The binder covered a patch of a DUF3168 domain-containing protein made of strands and neighbouring loops, where exposed hydrophobic side chains lay among arginines and other polar groups. All structures and effects described here are predictions from modelling, and none was tested experimentally.

Target: MDEVFWALLSGSSAVQSLVGERIFWGIAPQSAGLPYLVLNIISATDNPHMQGAGGFFQYRVQVDSYGADRSAARTLSRAVRGEINGTRAGEIRLILFDAEREIFESGADGRPFRISQDYIVTWRPDHG

Starting binder, 93 residues: SALRRLIRELERALRVARRKERYSPEERRRAAQRAIGALREFLRGVRDPEELEDFEIAYFFLEQQQNGFGPALPALLERFLEIAREVFRRRHQ

Structure prediction before any mutation:
């Protein structure tokens, strides 16, 4: 799942034009230039199928957009949502935007501004 | 039709989810349960594999919300309503 999700973002011209290759799972390097993305899998559930087909895995993926100012973080967060919301890619059956929050402590003491988004990623391993 | 009912119940659920402060916890649970029931009924008649997958995904998400809508659920309901309306347009062209 995570390789396909990363590839959707890294392959997007809209996202790449803002962050280049600065898309990190878990934590960004301390030296990372702004803006950048940090991705985290917050939870995963294995759901039983209703009939006939194999079950789905559903991941809650948090996408954090970091910017030097609020406008930069917002622009990046909107580019991410525009690229992946409603997208299907191979074993990723559907990505749905669920939630967004702005972190009010962002920007204090030179810290970058951060906007966090949650996406529900439905993933079906092939083969039954 | 079951699809028309599903669209109506999703629209009602979306109104409730957008204005949770206007509704009791029980009213919010009932709106979620009505949408789940409409979706379950619609699914019994779905034969297109692509539609079946889309609405099974929706059912999974909605079932997780059966106790009332979370803070961000309006976006999910908006997306599922869009999908249902797209199916409706395809069937009536």
């Amino acid at each position: 799942m995570d390789e396909v999700f990363w590839a959707l973002l890294s392959g997007s011209s809209a996202v790449q034009s803002l962050v280049g290759e600065r898309i990190f799972w878990g934590i960004a390097p301390q030296s990372a230039g702004l803006p950048y993305l940090v991705l985290n899998i917050i939870s995963a559930t294995d759901n039983p199928h209703m009939q006939g087909a194999g079950g789905f895995f559903q991941y809650r993926v948090q996408v954090d957009s970091y910017g030097a100012d609020r406008s930069a973080a917002r622009t990046l967060s909107r580019a991410v949502r525009g690229e992946i919301n409603g997208t299907r890619a191979g074993e990723i059956r559907l990505i749905l935007f669920d939630a967004e929050r702005e972190i009010f402590e962002s920007g204090a003491d030179g810290r970058p501004f951060r906007i966090s988004q949650d996406y529900i990623v439905t993933w079906r391993p092939d083969h039954g | 039709s079951a699809l028309r009912r599903l669209i109506r119940e999703l629209e009602r659920a979306l109104r409730v989810a957008r204005r949770k402060e206007r509704y009791s916890p029980e009213e919010r649970r009932r709106a979620a349960q009505r949408a789940i029931g409409a979706l379950r009924e619609f699914l019994r008649g779905v034969r297109d594999p692509e539609e079946l997958e889309d609405f099974e995904i929706a059912y999974f998400f909605l079932e997780q919300q059966q106790n009332g809508f979370g803070p961000a659920l309006p976006a999910l309901l908006e997306r599922f309503l869009e999908i249902a309306r797209e199916v409706f347009r395809r069937r009536h062209q």

The binder approached mainly through helices 3 and 4. Each design was compared with the reference, the best so far, and its mutations were kept only if it became the new reference.

## Design 1: Y59F+F61Q

Binder Tyr59 rested on target Met50, and binder Phe61 on target Leu96 and Ile120. Under Y59F+F61Q, predicted affinity moved downward. No reliable pose emerged. Polar glutamine probably suited that hydrophobic pair poorly, although the lost tyrosine hydroxyl may also have mattered.

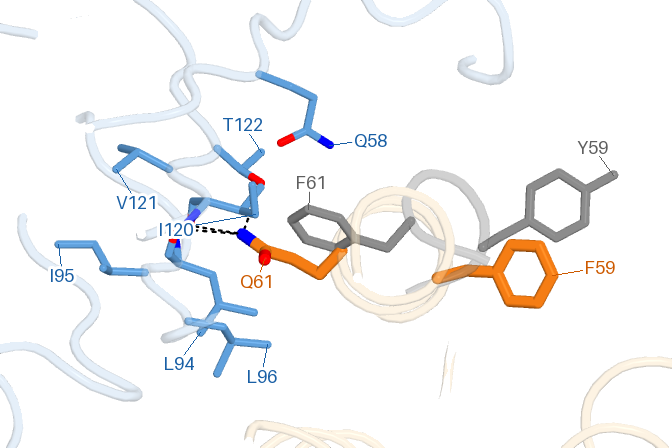
F61Q and Y59F, with old side chains gray, new ones orange and target residues, including Leu96 and Ile120, blue. These views use one predicted model apiece and draw its polar contacts as dashes; only those that persist from model to model count as bonds in the text.

## Design 2: A72V

Binder Ala72 lay against target Asp98 and Ala99. Introducing A72V compromised the predicted affinity. The binder could not be placed with confidence, perhaps because branched valine needed more room than this close approach allowed.

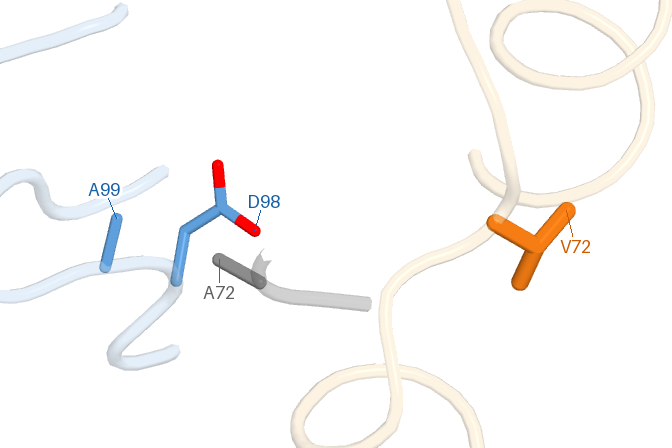
A72V laid onto the earlier pose, with target Asp98 and Ala99.

## Design 3: D54E+Q65N+A75Q

Binder Asp54 formed a salt bridge with target Arg88, binder Gln65 had no steady partner, and binder Ala75 grazed target Phe97. The D54E+Q65N+A75Q variant was predicted to bind far more strongly and became the reference.

In a shifted pose, Glu54 kept the bridge and Asn65 hydrogen-bonded to target Gln58. Gln75 lay on target Leu96 and hydrogen-bonded to target Asn85 and the Phe97 backbone. These well-matched polar partners plausibly helped, though no mutation could be credited alone.

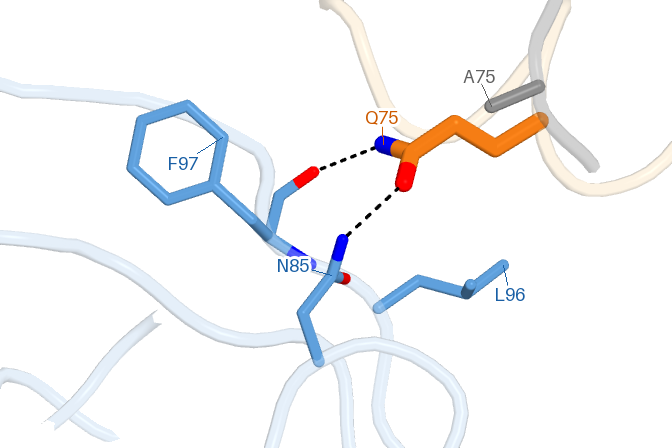
A75Q, the old binder laid onto the new pose, with target Asn85, Leu96 and Phe97.

## Design 4: I57L+R79I

Binder Ile57 touched target Phe56, Arg93 and Leu94. Binder Arg79 hydrogen-bonded to the target's Gly86 backbone and leaned on its Leu94, near the like-charged Arg88. As a variant of the reference, I57L+R79I was a far weaker binder in the model. No convincing complex formed, and the contacts did not reveal why.

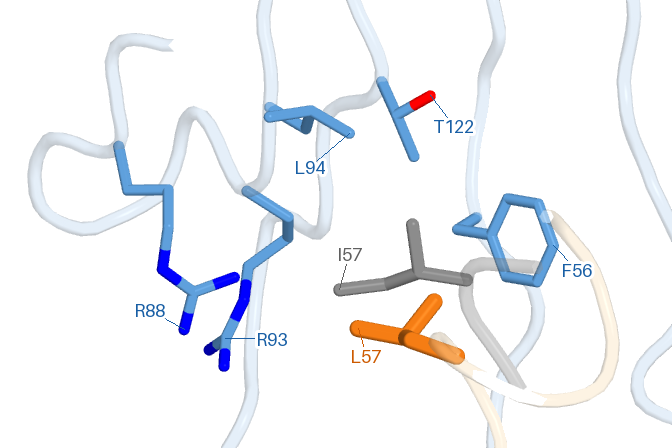
I57L with target Phe56, Arg93 and Leu94.

## Design 5: I57L+Q75K

Binder Ile57 sat against target Phe56, Arg93 and Leu94, while binder Gln75 linked target Asn85 and Phe97. Under I57L+Q75K, computed affinity dropped sharply. The pose was uncertain. An amide both donates and accepts hydrogen bonds, whereas lysine only donates, so it may have failed to replace those links.

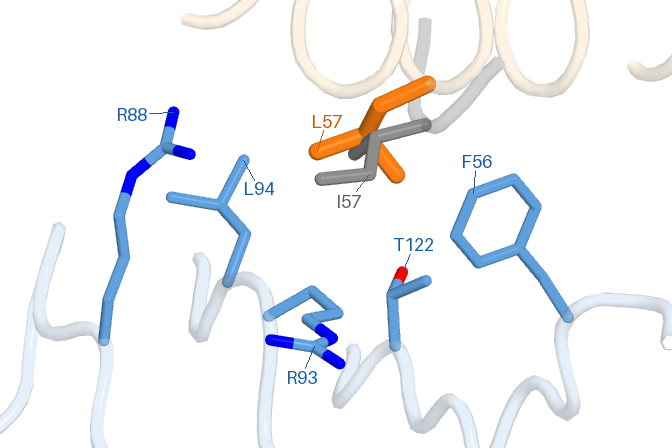
I57L with target Phe56, Arg88, Arg93, Leu94 and Thr122.

## Design 6: E53S+E56M

Binder Glu53 paired with target Arg93, and binder Glu56 paired with target Arg124 while touching target Phe56. Together, E53S+E56M severely compromised the predicted affinity. No dependable pose was found, probably because two negative charges had been removed opposite an arginine cluster.

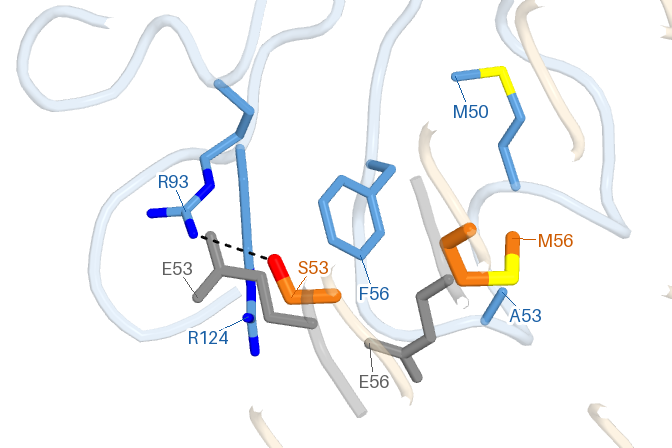
E56M and E53S with target Phe56, Arg93 and Arg124.

## Design 7: A72H+Q75I

Binder Ala72 nestled against target Leu96 and Asp98, its backbone hydrogen-bonding to target Phe97 and Asp98. Binder Gln75 bonded to target Asn85 and Phe97. Set against the reference, A72H+Q75I was predicted to bind much more weakly. Its placement was unresolved. Histidine may have crowded the backbone pairing, and isoleucine's side chain cannot hydrogen-bond.

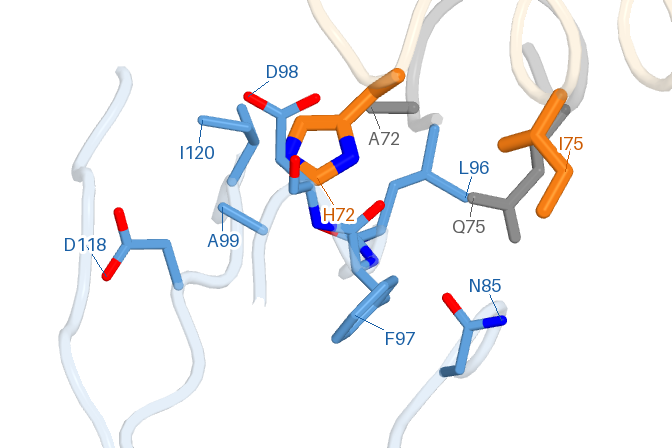
A72H and Q75I laid onto the earlier pose, with target Asn85, Phe97 and Asp98.

## Design 8: E54N+Q75A

Binder Glu54 bridged to target Arg88, and binder Gln75 reached target Asn85, Leu96 and Phe97. E54N+Q75A was a much weaker binder in the prediction. It had no trustworthy pose. Either the missing charge or the missing hydrogen bonds at position 75 could have been responsible.

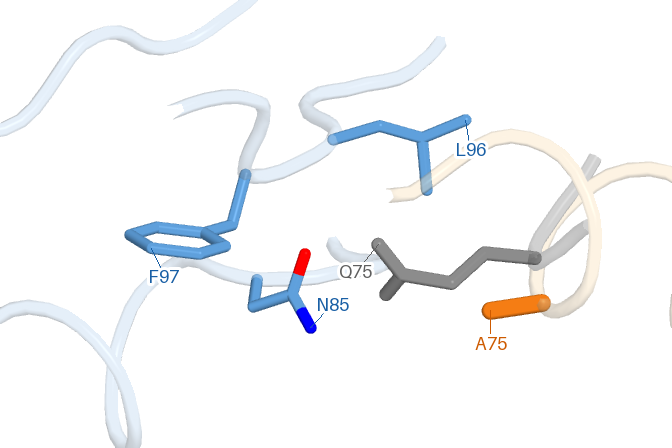
Q75A laid onto the earlier pose, with target Asn85, Leu96 and Phe97.

## Design 9: E56D+R79K

Binder Glu56 contacted target Phe56 and Arg124, and binder Arg79 contacted target Gly86 and Leu94. Under E56D+R79K, modelled affinity fell steeply.

Lys79 kept those partners, and Asp56 even added salt bridges to target Arg88 and Arg93. However, the pose shifted: binder Glu54 lost target Arg88, binder Phe60 left target Phe57, and binder Phe61 left target Ile120. The added bridges apparently did not repay those losses.

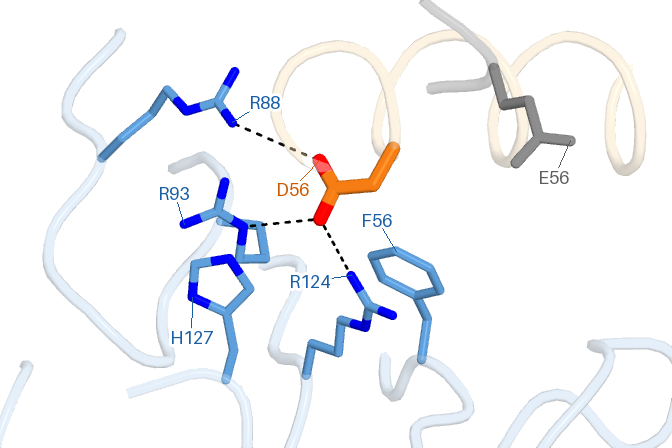
E56D, the old binder laid onto the new pose, with target Arg88, Arg93 and Arg124.

## Design 10: I57L

Binder Ile57 lay on target Phe56, Arg93 and Leu94. Introduced alone, I57L roughly conserved the predicted affinity, and the reference stood. Leucine, similarly sized and hydrophobic, kept these neighbours and added target Thr122, while binder Glu53 gained a bridge to target Arg124. The losses in designs 4 and 5 therefore seemed to require the accompanying mutations.

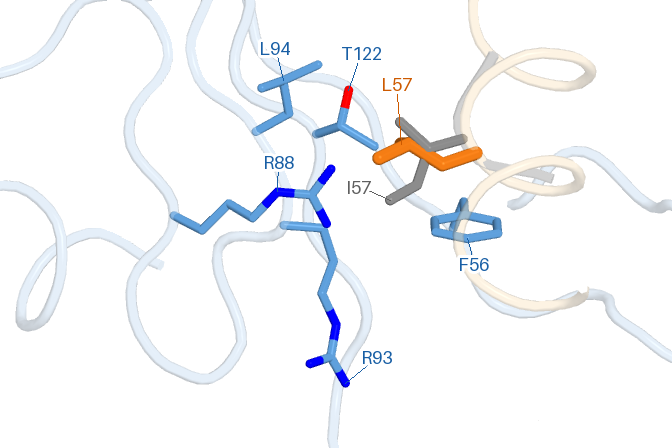
I57L with target Phe56, Arg93, Leu94 and Thr122.

## Design 11: F61L+Q64L+A72P

Binder Phe61 covered target Leu96 and Ile120, binder Gln64 hydrogen-bonded to target Asn47, and binder Ala72 paired with the target's Phe97 backbone. Against the reference, F61L+Q64L+A72P was computed to bind far more weakly.

The pose moved. Leu61 only skimmed the target, Leu64 lay on target Gln58, and binder Asn65 lost its bond there. Pro72, lacking a backbone NH, merely brushed target Asp98. Lost packing and lost hydrogen bonds probably both contributed.

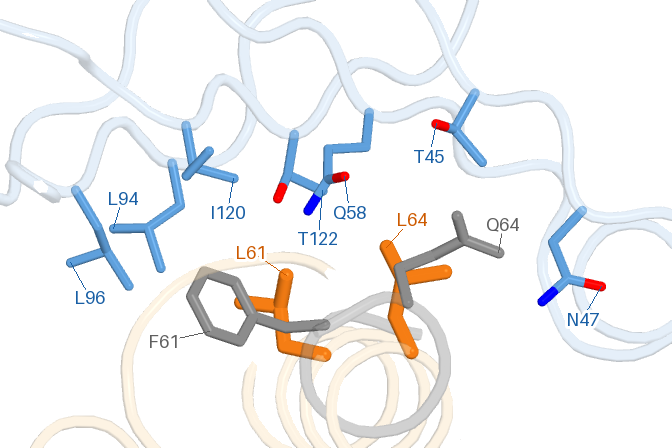
Q64L and F61L with target Asn47, Gln58, Leu96 and Ile120.

## Design 12: E54D+L76V+F80N

Binder Glu54 paired with target Arg88, binder Leu76 rested on target Leu96, and binder Phe80 grazed target Arg88 and Leu94. E54D+L76V+F80N was expected to be a far weaker binder. No pose was credible. Valine and asparagine may have thinned the hydrophobic packing and destabilised helix 4, though the shorter acid could also have mattered.

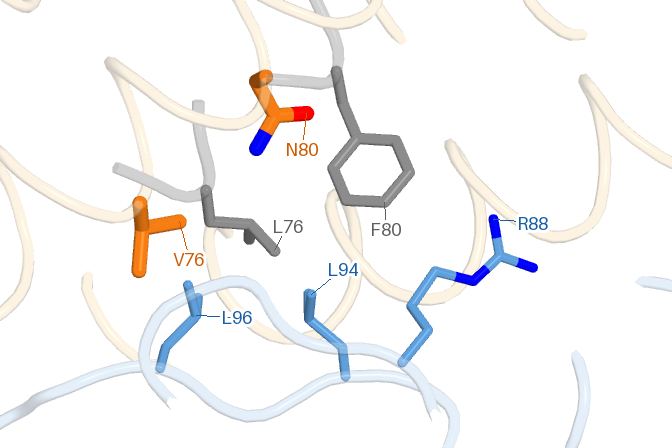
L76V and F80N with target Arg88, Leu94 and Leu96.

## Design 13: I57L+L76M

Binder Ile57 touched target Phe56, Arg93 and Leu94, and binder Leu76 touched target Leu96. Under I57L+L76M, predicted affinity moved upward, making this the reference.

Leu57 exchanged target Leu94 for Thr122, and binder Ala72 reached target Ile120. Since I57L alone had been neutral, flexible Met76 probably helped, by itself or with Leu57. Its faint contact with target Leu96 did not explain how.

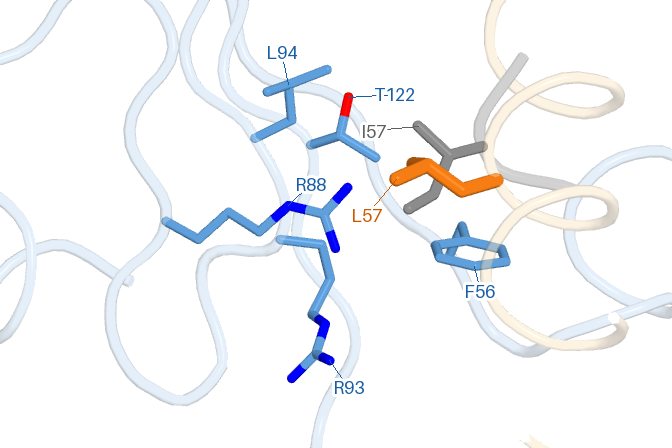
I57L with target Phe56, Arg93, Leu94 and Thr122.

## Design 14: F61K

Binder Phe61 spanned target Leu96 and Ile120. Introducing F61K badly compromised the computed affinity. The binder found no settled position. Burying a charge against hydrophobic residues is costly, and together with designs 1 and 11 this suggested a need for a large nonpolar side chain.

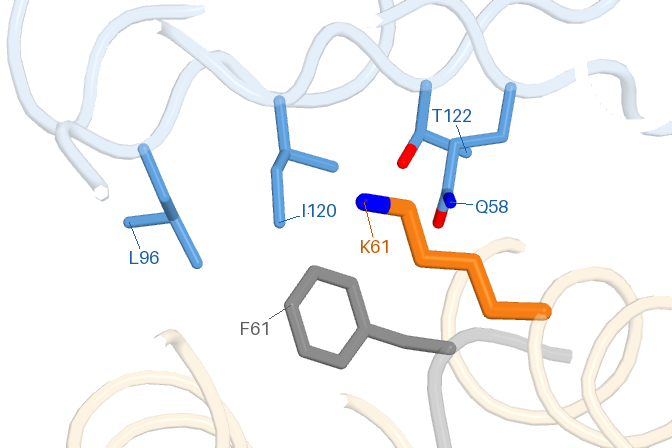
F61K laid onto the earlier pose, with target Leu96 and Ile120.

## Design 15: G68N

Binder Gly68, in the loop before helix 4, had no lasting target contact. The G68N variant was predicted to bind more strongly and became the reference. Asn68 hydrogen-bonded to target Asp98, while binder Ala72 lost target Ile120. The gain likely came from the amide donating to the carboxylate, and perhaps from a less flexible loop.

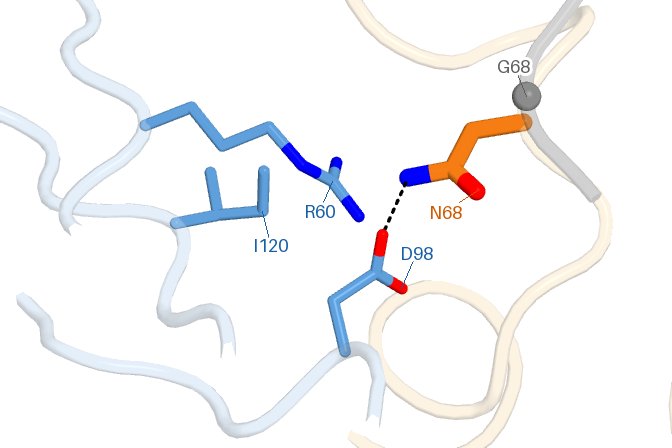
G68N with target Arg60, Asp98 and Ile120.

## Design 16: N68L+M76K+F80W

Binder Asn68 bonded to target Asp98. Binder Met76 brushed target Leu96, and binder Phe80 brushed target Arg88 and Leu94. N68L+M76K+F80W was modelled as a far weaker binder. It gave no reliable pose. The lost hydrogen bond, a charge beside target Leu96 and tryptophan's bulk were all possible causes.

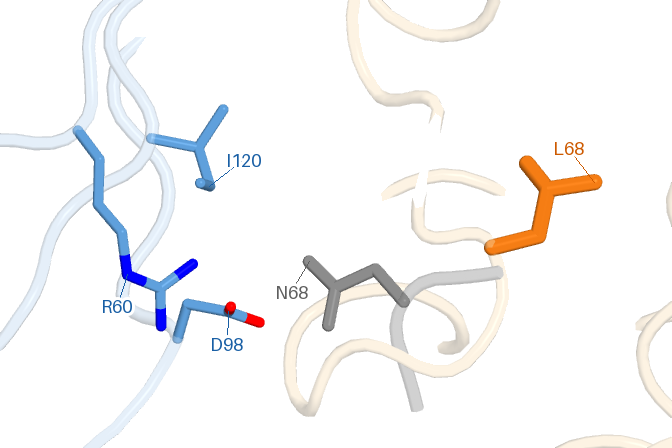
N68L laid onto the earlier pose, with target Arg60, Asp98 and Ile120.

## Design 17: R79I+F88L+H92N

Binder Arg79 contacted target Gly86 and Leu94, near target Arg88, while binder Phe88 and His92 had no steady target partners. Under R79I+F88L+H92N, predicted affinity barely moved, and the reference stayed.

Ile79 retained target Leu94, and the other two positions still made no steady contact. Relief of charge repulsion may have offset the lost hydrogen bond. The contacts did not explain why Leu57 and Ile79 were tolerated together here but not in design 4.

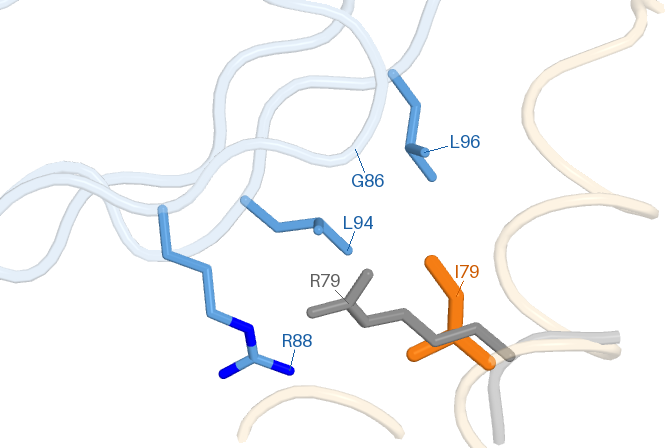
R79I with target Gly86, Arg88 and Leu94.

## What the target wants from a binder

The best overall was design 15, carrying D54E+I57L+Q65N+G68N+A75Q+L76M. It had a confidently modelled interface and was predicted to bind far more strongly than the starting binder.

Final binder: SALRRLIRELERALRVARRKERYSPEERRRAAQRAIGALREFLRGVRDPEELEEFELAYFFLEQNQNNFGPALPQMLERFLEIAREVFRRRHQ

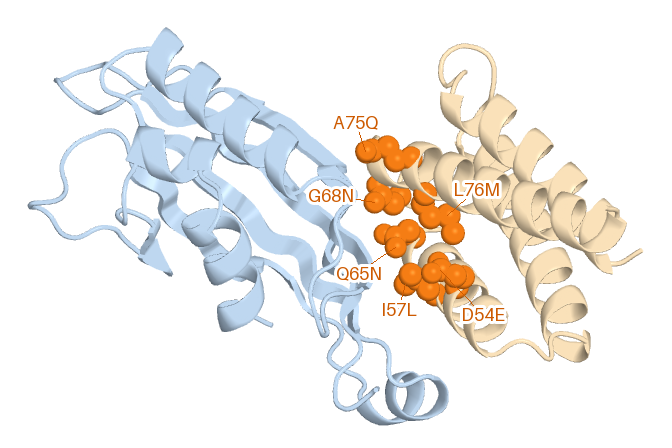
The final complex, with the target pale blue, the binder pale orange and side chains differing from the start as orange spheres.

The predictions favored a hydrophobic centre: binder Phe61 on target Leu96 and Ile120, binder Phe60 across target Phe56 and Phe57, leucine or isoleucine at binder position 57, and methionine at 76. Beside it, they favored glutamates at binder positions 53, 54 and 56, facing target Arg93, Arg88 and Arg124 respectively.

Amides suited the polar rim, with binder Asn65 bonding to target Gln58, Asn68 to target Asp98, and Gln75 to target Asn85 and the Phe97 backbone. Small alanine at binder position 72 allowed the backbones to pair, while position 79 could tolerate isoleucine.

The predictions argued most directly against a charge at binder position 61 and extra bulk at 72. On evidence from combined mutations only, they also disfavored removing the acids, replacing Gln75, or putting polar groups at 76 and 80.